# Side-chain edits in a nanobody directed at an EF1B exchange domain

The surface covered by the binder consisted mainly of β-strands, with a mixture of aliphatic, polar and charged side chains. It belonged to a TACK-group protein containing the guanine nucleotide exchange domain of translation elongation factor EF1B beta/delta. All structures and binding effects described here were computed, not measured.

Target sequence: MDMAKMGLIYKINPREPGKETIDSIIYKIKEIAEELGGEFLDYKIEPIAFGLYSVTILVSVDESDEVFPSKFESNISNLGEVSSIENVGMTRL

Starting nanobody (VHH) sequence: EVQLVESGGGLVQTGDSLRLSCAASGSEYVFLIMAWFRQAPGKQRELVARVIIFSVKNYADFAKVRFTISRDTAKQTVYLQMSSLRPEDTAVYYCAVFERNRYYWGQGTQVTVSS

Folding the sequences together gives this model.
């Protein structure tokens, strides 16, 4: 049976500067997405100032999974390296 | 605000190729989605292809084999390479970008494929 997927787009701001912080956050995001039943698909990095970066990510999840967004957002916001997470869009994939 | 300029349309024959370009301006950062839509006379506008962020691409069924979408992020430009064109591809092709939960649209470029 073909399952509809939703693409969730998040903007994540790290608490500390440096590419090492970004790499750590991306690694943890991939693990959390898979643990919760989603799939990490792509990301982009934008420099803000003085080595601080903003990360935008795309994850997919079954359209019927009503709890993934809240659980994912909670787990990411609880990472010590993350200052904020914001849903900036969603689209059916 | 966001402005989109399409180019590359024209009159071609069945079997020809065309490359559409769309330059986007008015934003300081990379658009989340860049896309091509088309609208034939008397029909609703339909998705042709889109690129989400950098590498995730979606194609309509009619486009999967014959069309290729790509983007040049540094230029904020999206391309649609169309090959093996058919009369049924005749339409106005619209560039679109998605940002902050809404689409912004270009004015369109006409593609006409004769037999």
């Amino acid at each position: 049976m073909d399952m509809a997927k939703m693409g969730l787009i998040y903007k994540i701001n790290p608490r500390e500067p440096g590419k090492e912080t970004i790499d750590s956050i991306i690694y943890k995001i991939k693990e959390i997405a898979e643990e919760l039943g989603g799939e990490f698909l792509d990301y982009k990095i934008e420099p803000i100032a003085f080595g601080l970066y903003s990360v935008t990510i795309l994850v997919s999840v079954d359209e019927s999974d009503e709890v993934f967004p809240s659980k994912f957002e909670s787990n990411i916001s609880n990472l010590g390296e993350v200052s904020s997470i914001e849903n900036v869009g969603m689209t059916r994939l | 605000e966001v402005q989109l300029v399409e180019s590359g349309g024209g009159l071609v024959q069945t079997g020809d190729s065309l490359r559409l370009s769309c330059a986007a301006s008015g934003s300081e950062y990379v658009f989340l989605i860049m896309a091509w839509f088309r609208q034939a006379p008397g029909k609703q506008r339909e998705l042709v292809a889109r690129v989400i962020i950098f590498s995730v691409k979606n194609y309509a069924d009619f486009a999967k084999v014959r069309f290729t979408i790509s983007r040049d992020t540094a230029k904020q430009t999206v391309y649609l390479q169309m090959s093996s064109l058919r009369p049924e591809d005749t339409a106005v092709y619209y560039c679109a970008v998605f940002e902050r939960n809404r689409y912004y649209w270009g004015q369109g470029t006409q593609v006409t494929v004769s037999s």

Residues are numbered sequentially along each chain, without an antibody numbering scheme. Every edit was in the binder, and each variant was compared with the parent sequence, meaning the best design up to that point. The starting nanobody could not be placed reliably on the target.

## Ile53Trp

For the Ile53Trp variant, the predicted strength of binding shrank. Neither it nor the parent sequence had a dependable binding mode, so contacts could not explain the effect of the larger CDR2 side chain. The edit was dropped.

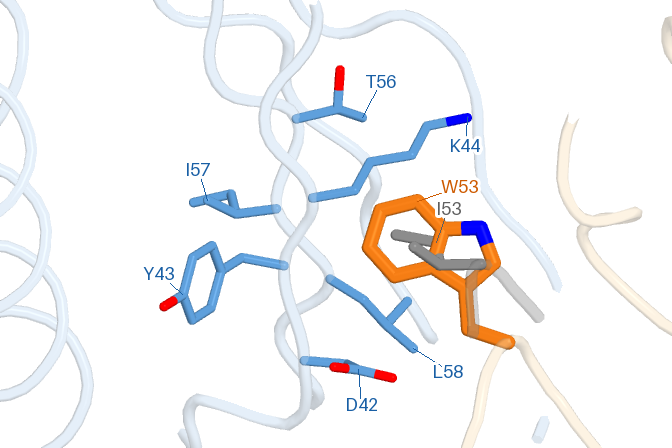
Ile53Trp near target Asp42, Lys44 and Leu58, with the old side chain gray, the new one orange and target residues blue. In every panel, a dashed line is a polar contact in that particular model; the text follows the consensus of the predictions, so the two can differ.

## Val30Ser and Phe54Met

Together, Val30Ser and Phe54Met were a large predicted gain for binding. A defined complex emerged, in which CDR1 Ser30 hydrogen-bonded to target Lys44 and Glu46 through both backbone and side chain. CDR2 Met54 lay against target Lys44 and made a backbone hydrogen bond to Asp42. A hydroxyl plausibly suited this charged patch better than valine, although the two edits were not separated. Both were carried forward.

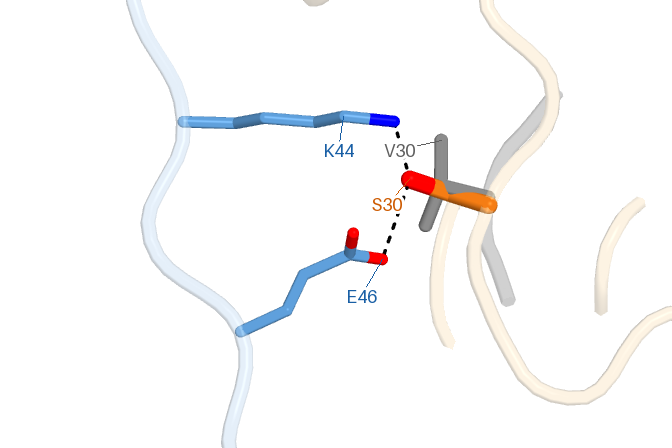
Val30Ser with target Lys44 and Glu46.

## Ile53Ala

Relative to the parent sequence, Ile53Ala greatly reduced predicted binding. Ile53 had rested on target Asp42, Tyr43 and Lys44, whereas the alanine variant lacked a reliable placement. A lone methyl group was probably too small to cover this stretch of strand. Isoleucine was retained.

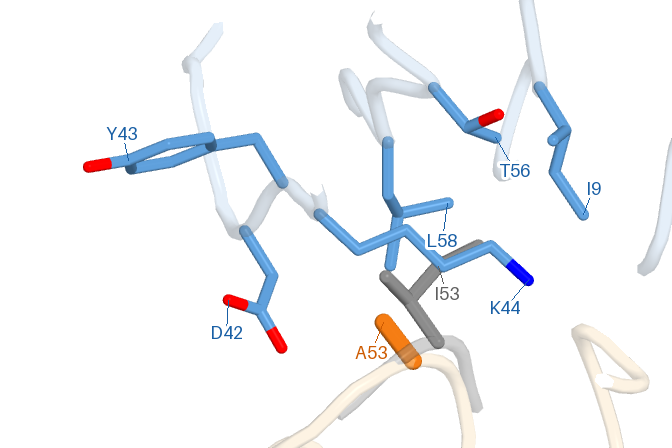
Ile53Ala laid onto the earlier design's pose, near target Asp42, Tyr43 and Lys44.

## Ile53Leu

What Ile53Leu did was boost predicted binding. Leucine kept target Asp42 and Lys44, gave up Tyr43 and reached Thr56, Ile57 and Leu58. Branching one carbon farther from the backbone apparently let it span two strands. Elsewhere, binder Ser30 traded its side-chain hydrogen bond to Lys44 for packing, and binder Val56 lost touch with target Leu41. The variant became the parent sequence.

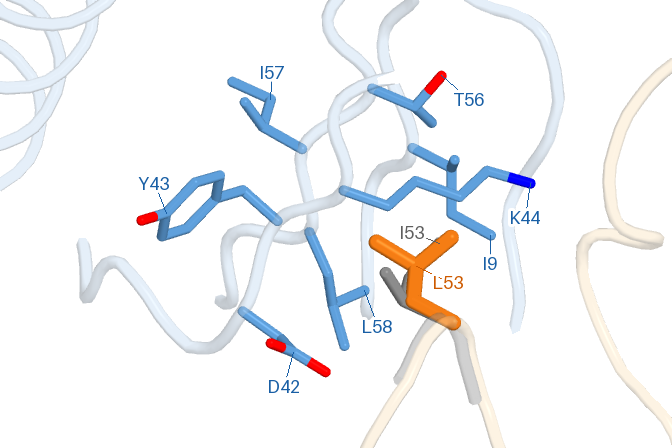
Ile53Leu with target Asp42, Lys44, Thr56, Ile57 and Leu58.

## Leu53Lys

For the Leu53Lys variant, the computed strength of binding fell sharply. The two-strand contact of leucine gave way to an uncertain binding mode. Despite the nearby target Asp42, a positive charge was probably ill suited to a site bordered by Ile57, Leu58 and Lys44. Leucine stayed.

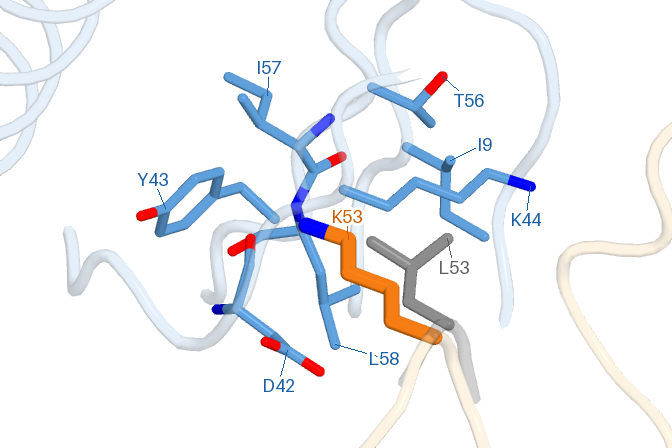
Leu53Lys laid onto the earlier design's pose, near target Asp42, Lys44 and Leu58.

## Leu32Met, Met54Phe and Ser55Lys

The combination of Leu32Met, Met54Phe and Ser55Lys was a predicted loss for binding. CDR1 Met32 touched target Ile9 and Val88 as leucine had, and Phe54 preserved the contacts of methionine. Lys55 kept the backbone hydrogen bond to target Asp42 but replaced serine's side-chain bond with packing. That missing bond may have outweighed several contacts gained elsewhere, though no edit was isolated. None was kept.

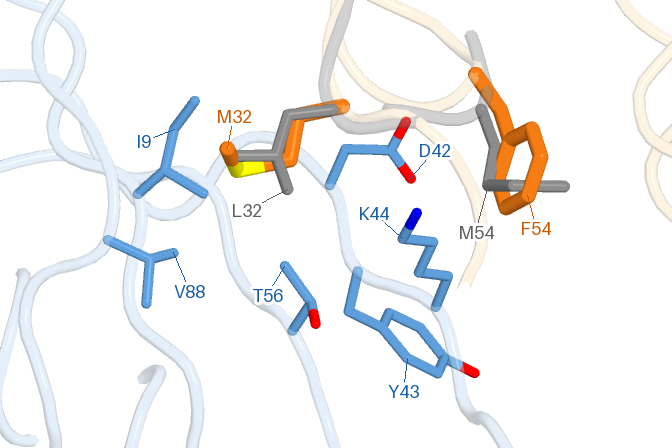
Leu32Met and Met54Phe with target Ile9, Asp42, Lys44 and Val88.

## Ile52Thr

What Ile52Thr did to modelled binding was reduce it greatly. CDR2 Ile52 had leaned on target Leu58, whereas threonine touched and hydrogen-bonded to Asp42. The binder shifted, giving its Leu32 new contacts but costing Tyr29 its contact with target Ile48 and Ser30 part of its hold on Lys44 and Glu46. The nonpolar contact with Leu58 may have kept the loops in register. The edit was discarded.

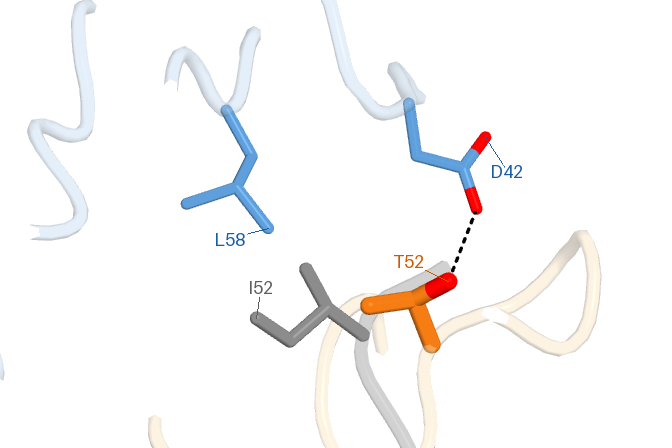
Ile52Thr with target Asp42 and Leu58, the old binder laid onto the new pose.

## Tyr29Trp, Leu53Gly and Phe98Val

Tyr29Trp, Leu53Gly and Phe98Val jointly cut predicted binding by a wide margin, and the complex was no longer well defined. CDR1 Tyr29 had contacted target Glu46 and Ile48, while CDR3 Phe98 had no consistent partner. Removing the extensively engaged Leu53 side chain was the likeliest cause, but this variant could not establish that. The parent sequence stood.

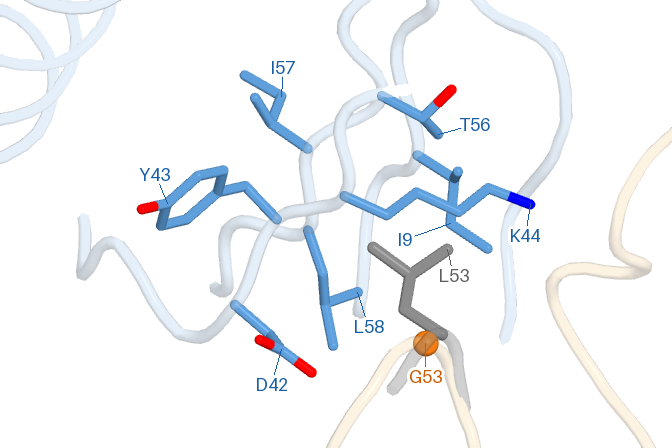
Leu53Gly from the triple variant, laid onto the earlier design's pose near target Lys44, Thr56 and Leu58.

## Leu53Gly

With Leu53Gly alone, the expected strength of binding dropped steeply. Again no trustworthy placement remained, so this edit was sufficient for a loss like that of the triple variant. Glycine offered no side chain to the target surface between Asp42 and Leu58, and may also have loosened CDR2. It was not adopted.

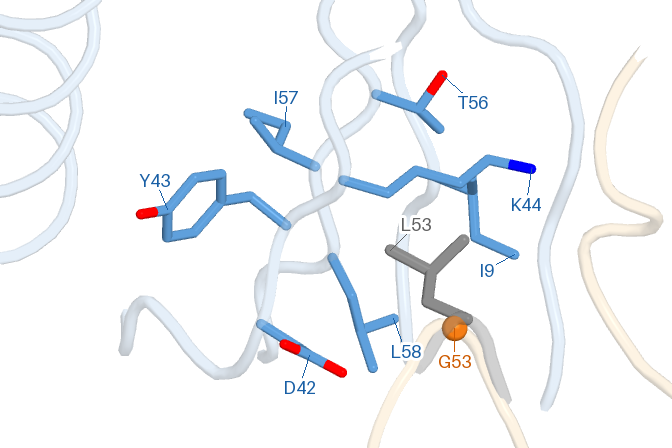
Leu53Gly laid onto the earlier design's pose, near target Asp42, Ile57 and Leu58.

## Met54Gln, Ser55Arg and Val56Ser

Met54Gln, Ser55Arg and Val56Ser amounted to a large predicted loss for binding. Gln54 added a hydrogen bond to the backbone of target Tyr43, and Arg55 replaced serine's side-chain bond to Asp42 with a salt bridge. Ser56, however, only grazed target Leu58, against which valine had sat. The new polar contacts, which must compete with water, apparently did not compensate. All three edits were dropped.

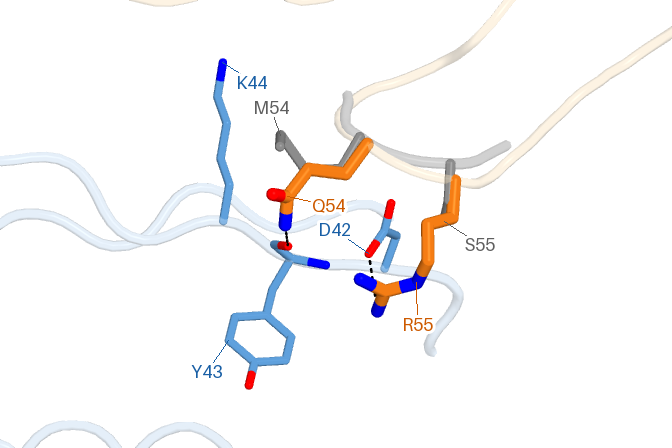
Met54Gln and Ser55Arg with target Asp42, Tyr43 and Lys44.

## Val56Ser

On its own, Val56Ser strongly reduced computed binding relative to the parent sequence. Serine gained a backbone hydrogen bond to target Asp42 but lost the contact with Leu58. This edit could therefore account for the preceding result, and it suggested, as Ile52Thr had, that Leu58 needed nonpolar cover. Valine was retained.

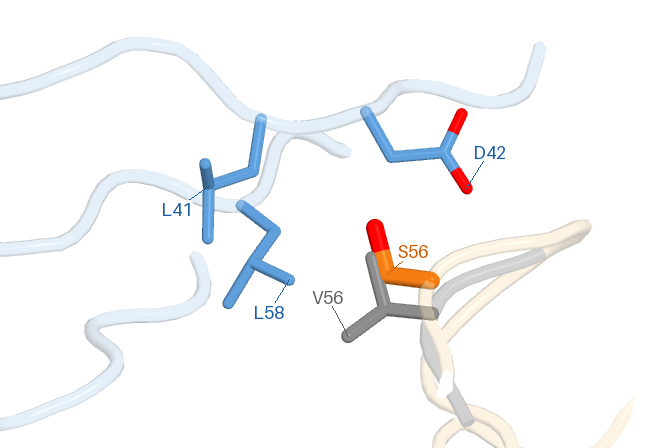
Val56Ser with target Leu41, Asp42 and Leu58.

## Leu32Trp, Met54Thr and Ser55Thr

The effect of Leu32Trp, Met54Thr and Ser55Thr was to reduce predicted binding. Trp32 still met target Ile9 and Val88, and both threonines hydrogen-bonded to Asp42. However, binder Tyr29 lost target Glu46 and Ile48, Ser30 lost its packing with Lys44, and binder Arg71 came close to that like-charged lysine. The bulky tryptophan may have displaced CDR1, but its role was not isolated. The edits were not kept.

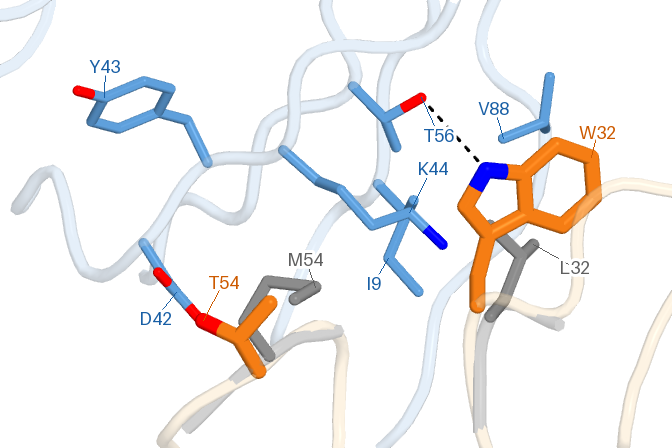
Leu32Trp and Met54Thr with target Ile9, Asp42, Lys44 and Val88.

## Ser30Pro

For the Ser30Pro variant, the modelled strength of binding declined. Proline merely brushed target Lys44 and Glu46, and binder Tyr29 lost contact with Ile48. Proline has neither a hydroxyl nor a backbone NH, which probably explained the disappearance of serine's hydrogen bonds. Serine remained.

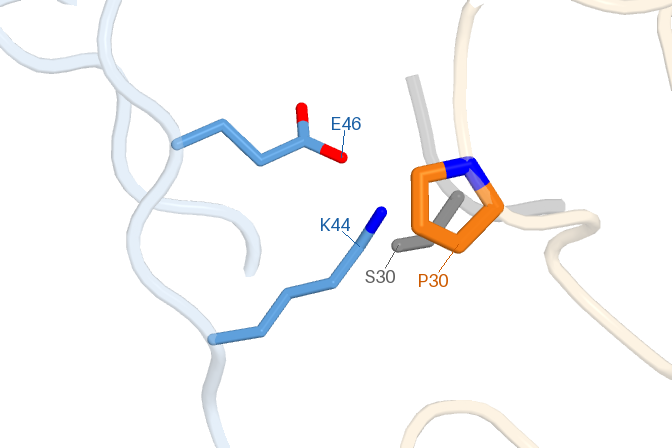
Ser30Pro with target Lys44 and Glu46.

## Tyr29Phe and Arg50His

Tyr29Phe with Arg50His was a loss for predicted binding. CDR2 Arg50 had hydrogen-bonded to target Thr91 and the backbone of Arg92, which the shorter histidine hardly reached. Phe29 did not maintain tyrosine's contacts, and binder Ser30 lost its backbone bonds. New packing by binder Ile33 and Ile52 seemingly fell short of replacing these interactions. Either edit could have been responsible, and both were dropped.

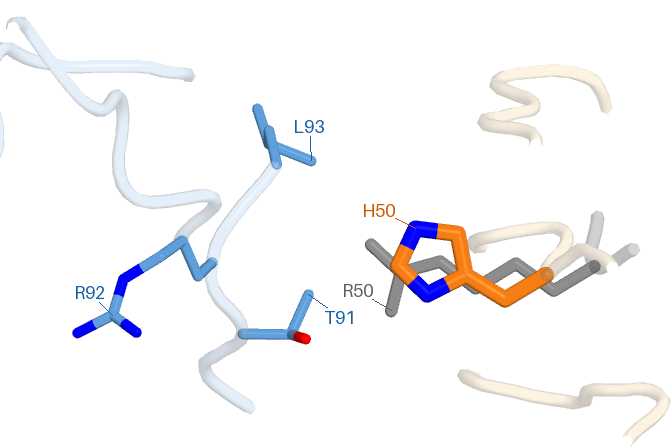
Arg50His with target Thr91, Arg92 and Leu93.

## Asn101Arg

What Asn101Arg did to predicted binding was improve it. CDR3 Asn101 had no persistent partner, whereas arginine hydrogen-bonded to the backbone of target Asn87, probably owing to its greater reach. Binder Ser30 also exchanged packing against Lys44 for a side-chain hydrogen bond. This variant became the parent sequence.

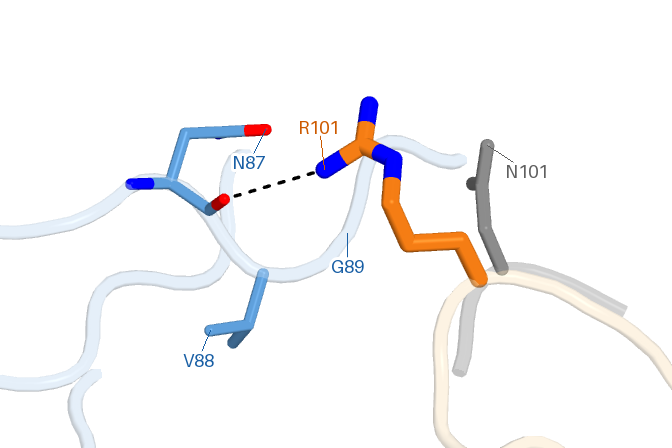
Asn101Arg with target Asn87, Val88 and Gly89.

## Ser30Ala and Ile33Ala

Ser30Ala and Ile33Ala together lowered expected binding substantially. Neither CDR1 alanine stayed in contact with the target. Ser30 had bonded to Lys44 and Glu46, while Ile33 had only skimmed Thr91, making the missing hydroxyl the more plausible, though unproven, cause. Binder Arg100 gained a salt bridge to target Glu86, but Arg101 lost Asn87 and Tyr29 lost Glu46. The parent sequence was unchanged.

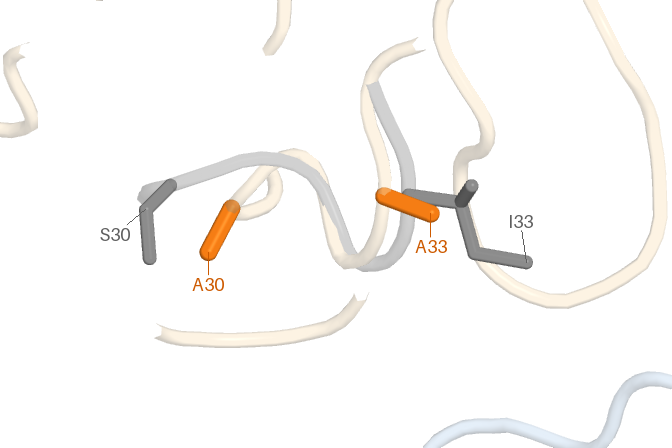
Ser30Ala and Ile33Ala, the old binder laid onto the new pose, with no target residue close enough to be drawn.

## Tyr29Gly, Ser55Asn and Phe98Tyr

For the variant with Tyr29Gly, Ser55Asn and Phe98Tyr, the predicted strength of binding grew. Phe98 had been only marginally in touch with target Val88 and Gly89, whereas Tyr98 settled against Gly89 and hydrogen-bonded to the backbone of Met90. Asn55 preserved serine's bonds to target Asp42 and added packing. Gly29 gave up most of tyrosine's contact with Glu46 and Ile48, suggesting that this ring was dispensable. The gain could not be assigned to one edit, and all three were kept.

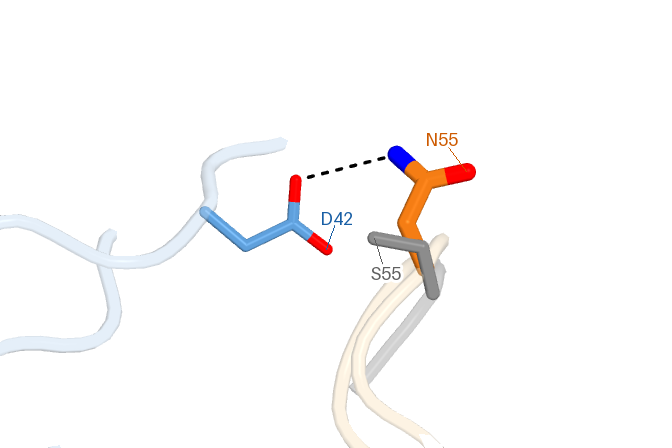
Ser55Asn with target Asp42.

## The resulting design

The best design overall carried Tyr29Gly, Val30Ser, Ile53Leu, Phe54Met, Ser55Asn, Phe98Tyr and Asn101Arg. Its predicted binding far exceeded that of the start, and its interface was modelled with confidence.

Final sequence: EVQLVESGGGLVQTGDSLRLSCAASGSEGSFLIMAWFRQAPGKQRELVARVILMNVKNYADFAKVRFTISRDTAKQTVYLQMSSLRPEDTAVYYCAVYERRRYYWGQGTQVTVSS

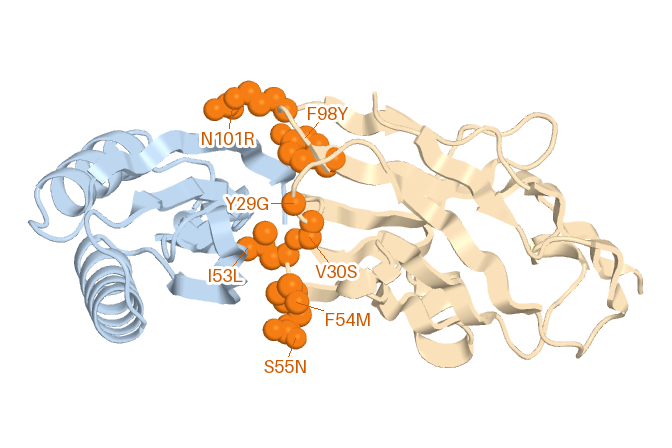
The whole final complex, with the target pale blue, the binder pale orange and side chains that differ from the start as orange spheres.

## What the predictions favored for this target

The predictions favored an aliphatic core in CDR2. Binder Leu53 spanned target residues 42–44 and 56–58, while binder Ile52 and Val56 covered target Leu58. Nearby, binder Leu32 met target Ile9 and Val88, and Met54 lay along Lys44.

Around this core, the favored designs placed hydrogen-bonding side chains of suitable length. Small, neutral groups served at binder position 30 (serine, facing Lys44 and Glu46) and position 55 (asparagine or serine, facing Asp42). Longer ones reached the target's C-terminal strand: Arg50 to Thr91 and Arg92, Tyr98 to Met90, and Arg101 to Asn87. Of these, only Arg101 was tested alone.

The predictions argued against small, positively charged or very bulky residues at binder position 53, small polar residues at 52 and 56, and proline at 30. Lysine or arginine at 55, larger residues at 32, histidine at 50 and alanine at 30 were disfavored only in combination with other edits. An extra hydrogen bond or salt bridge did not rescue any variant that gave up a nonpolar contact with target Leu58.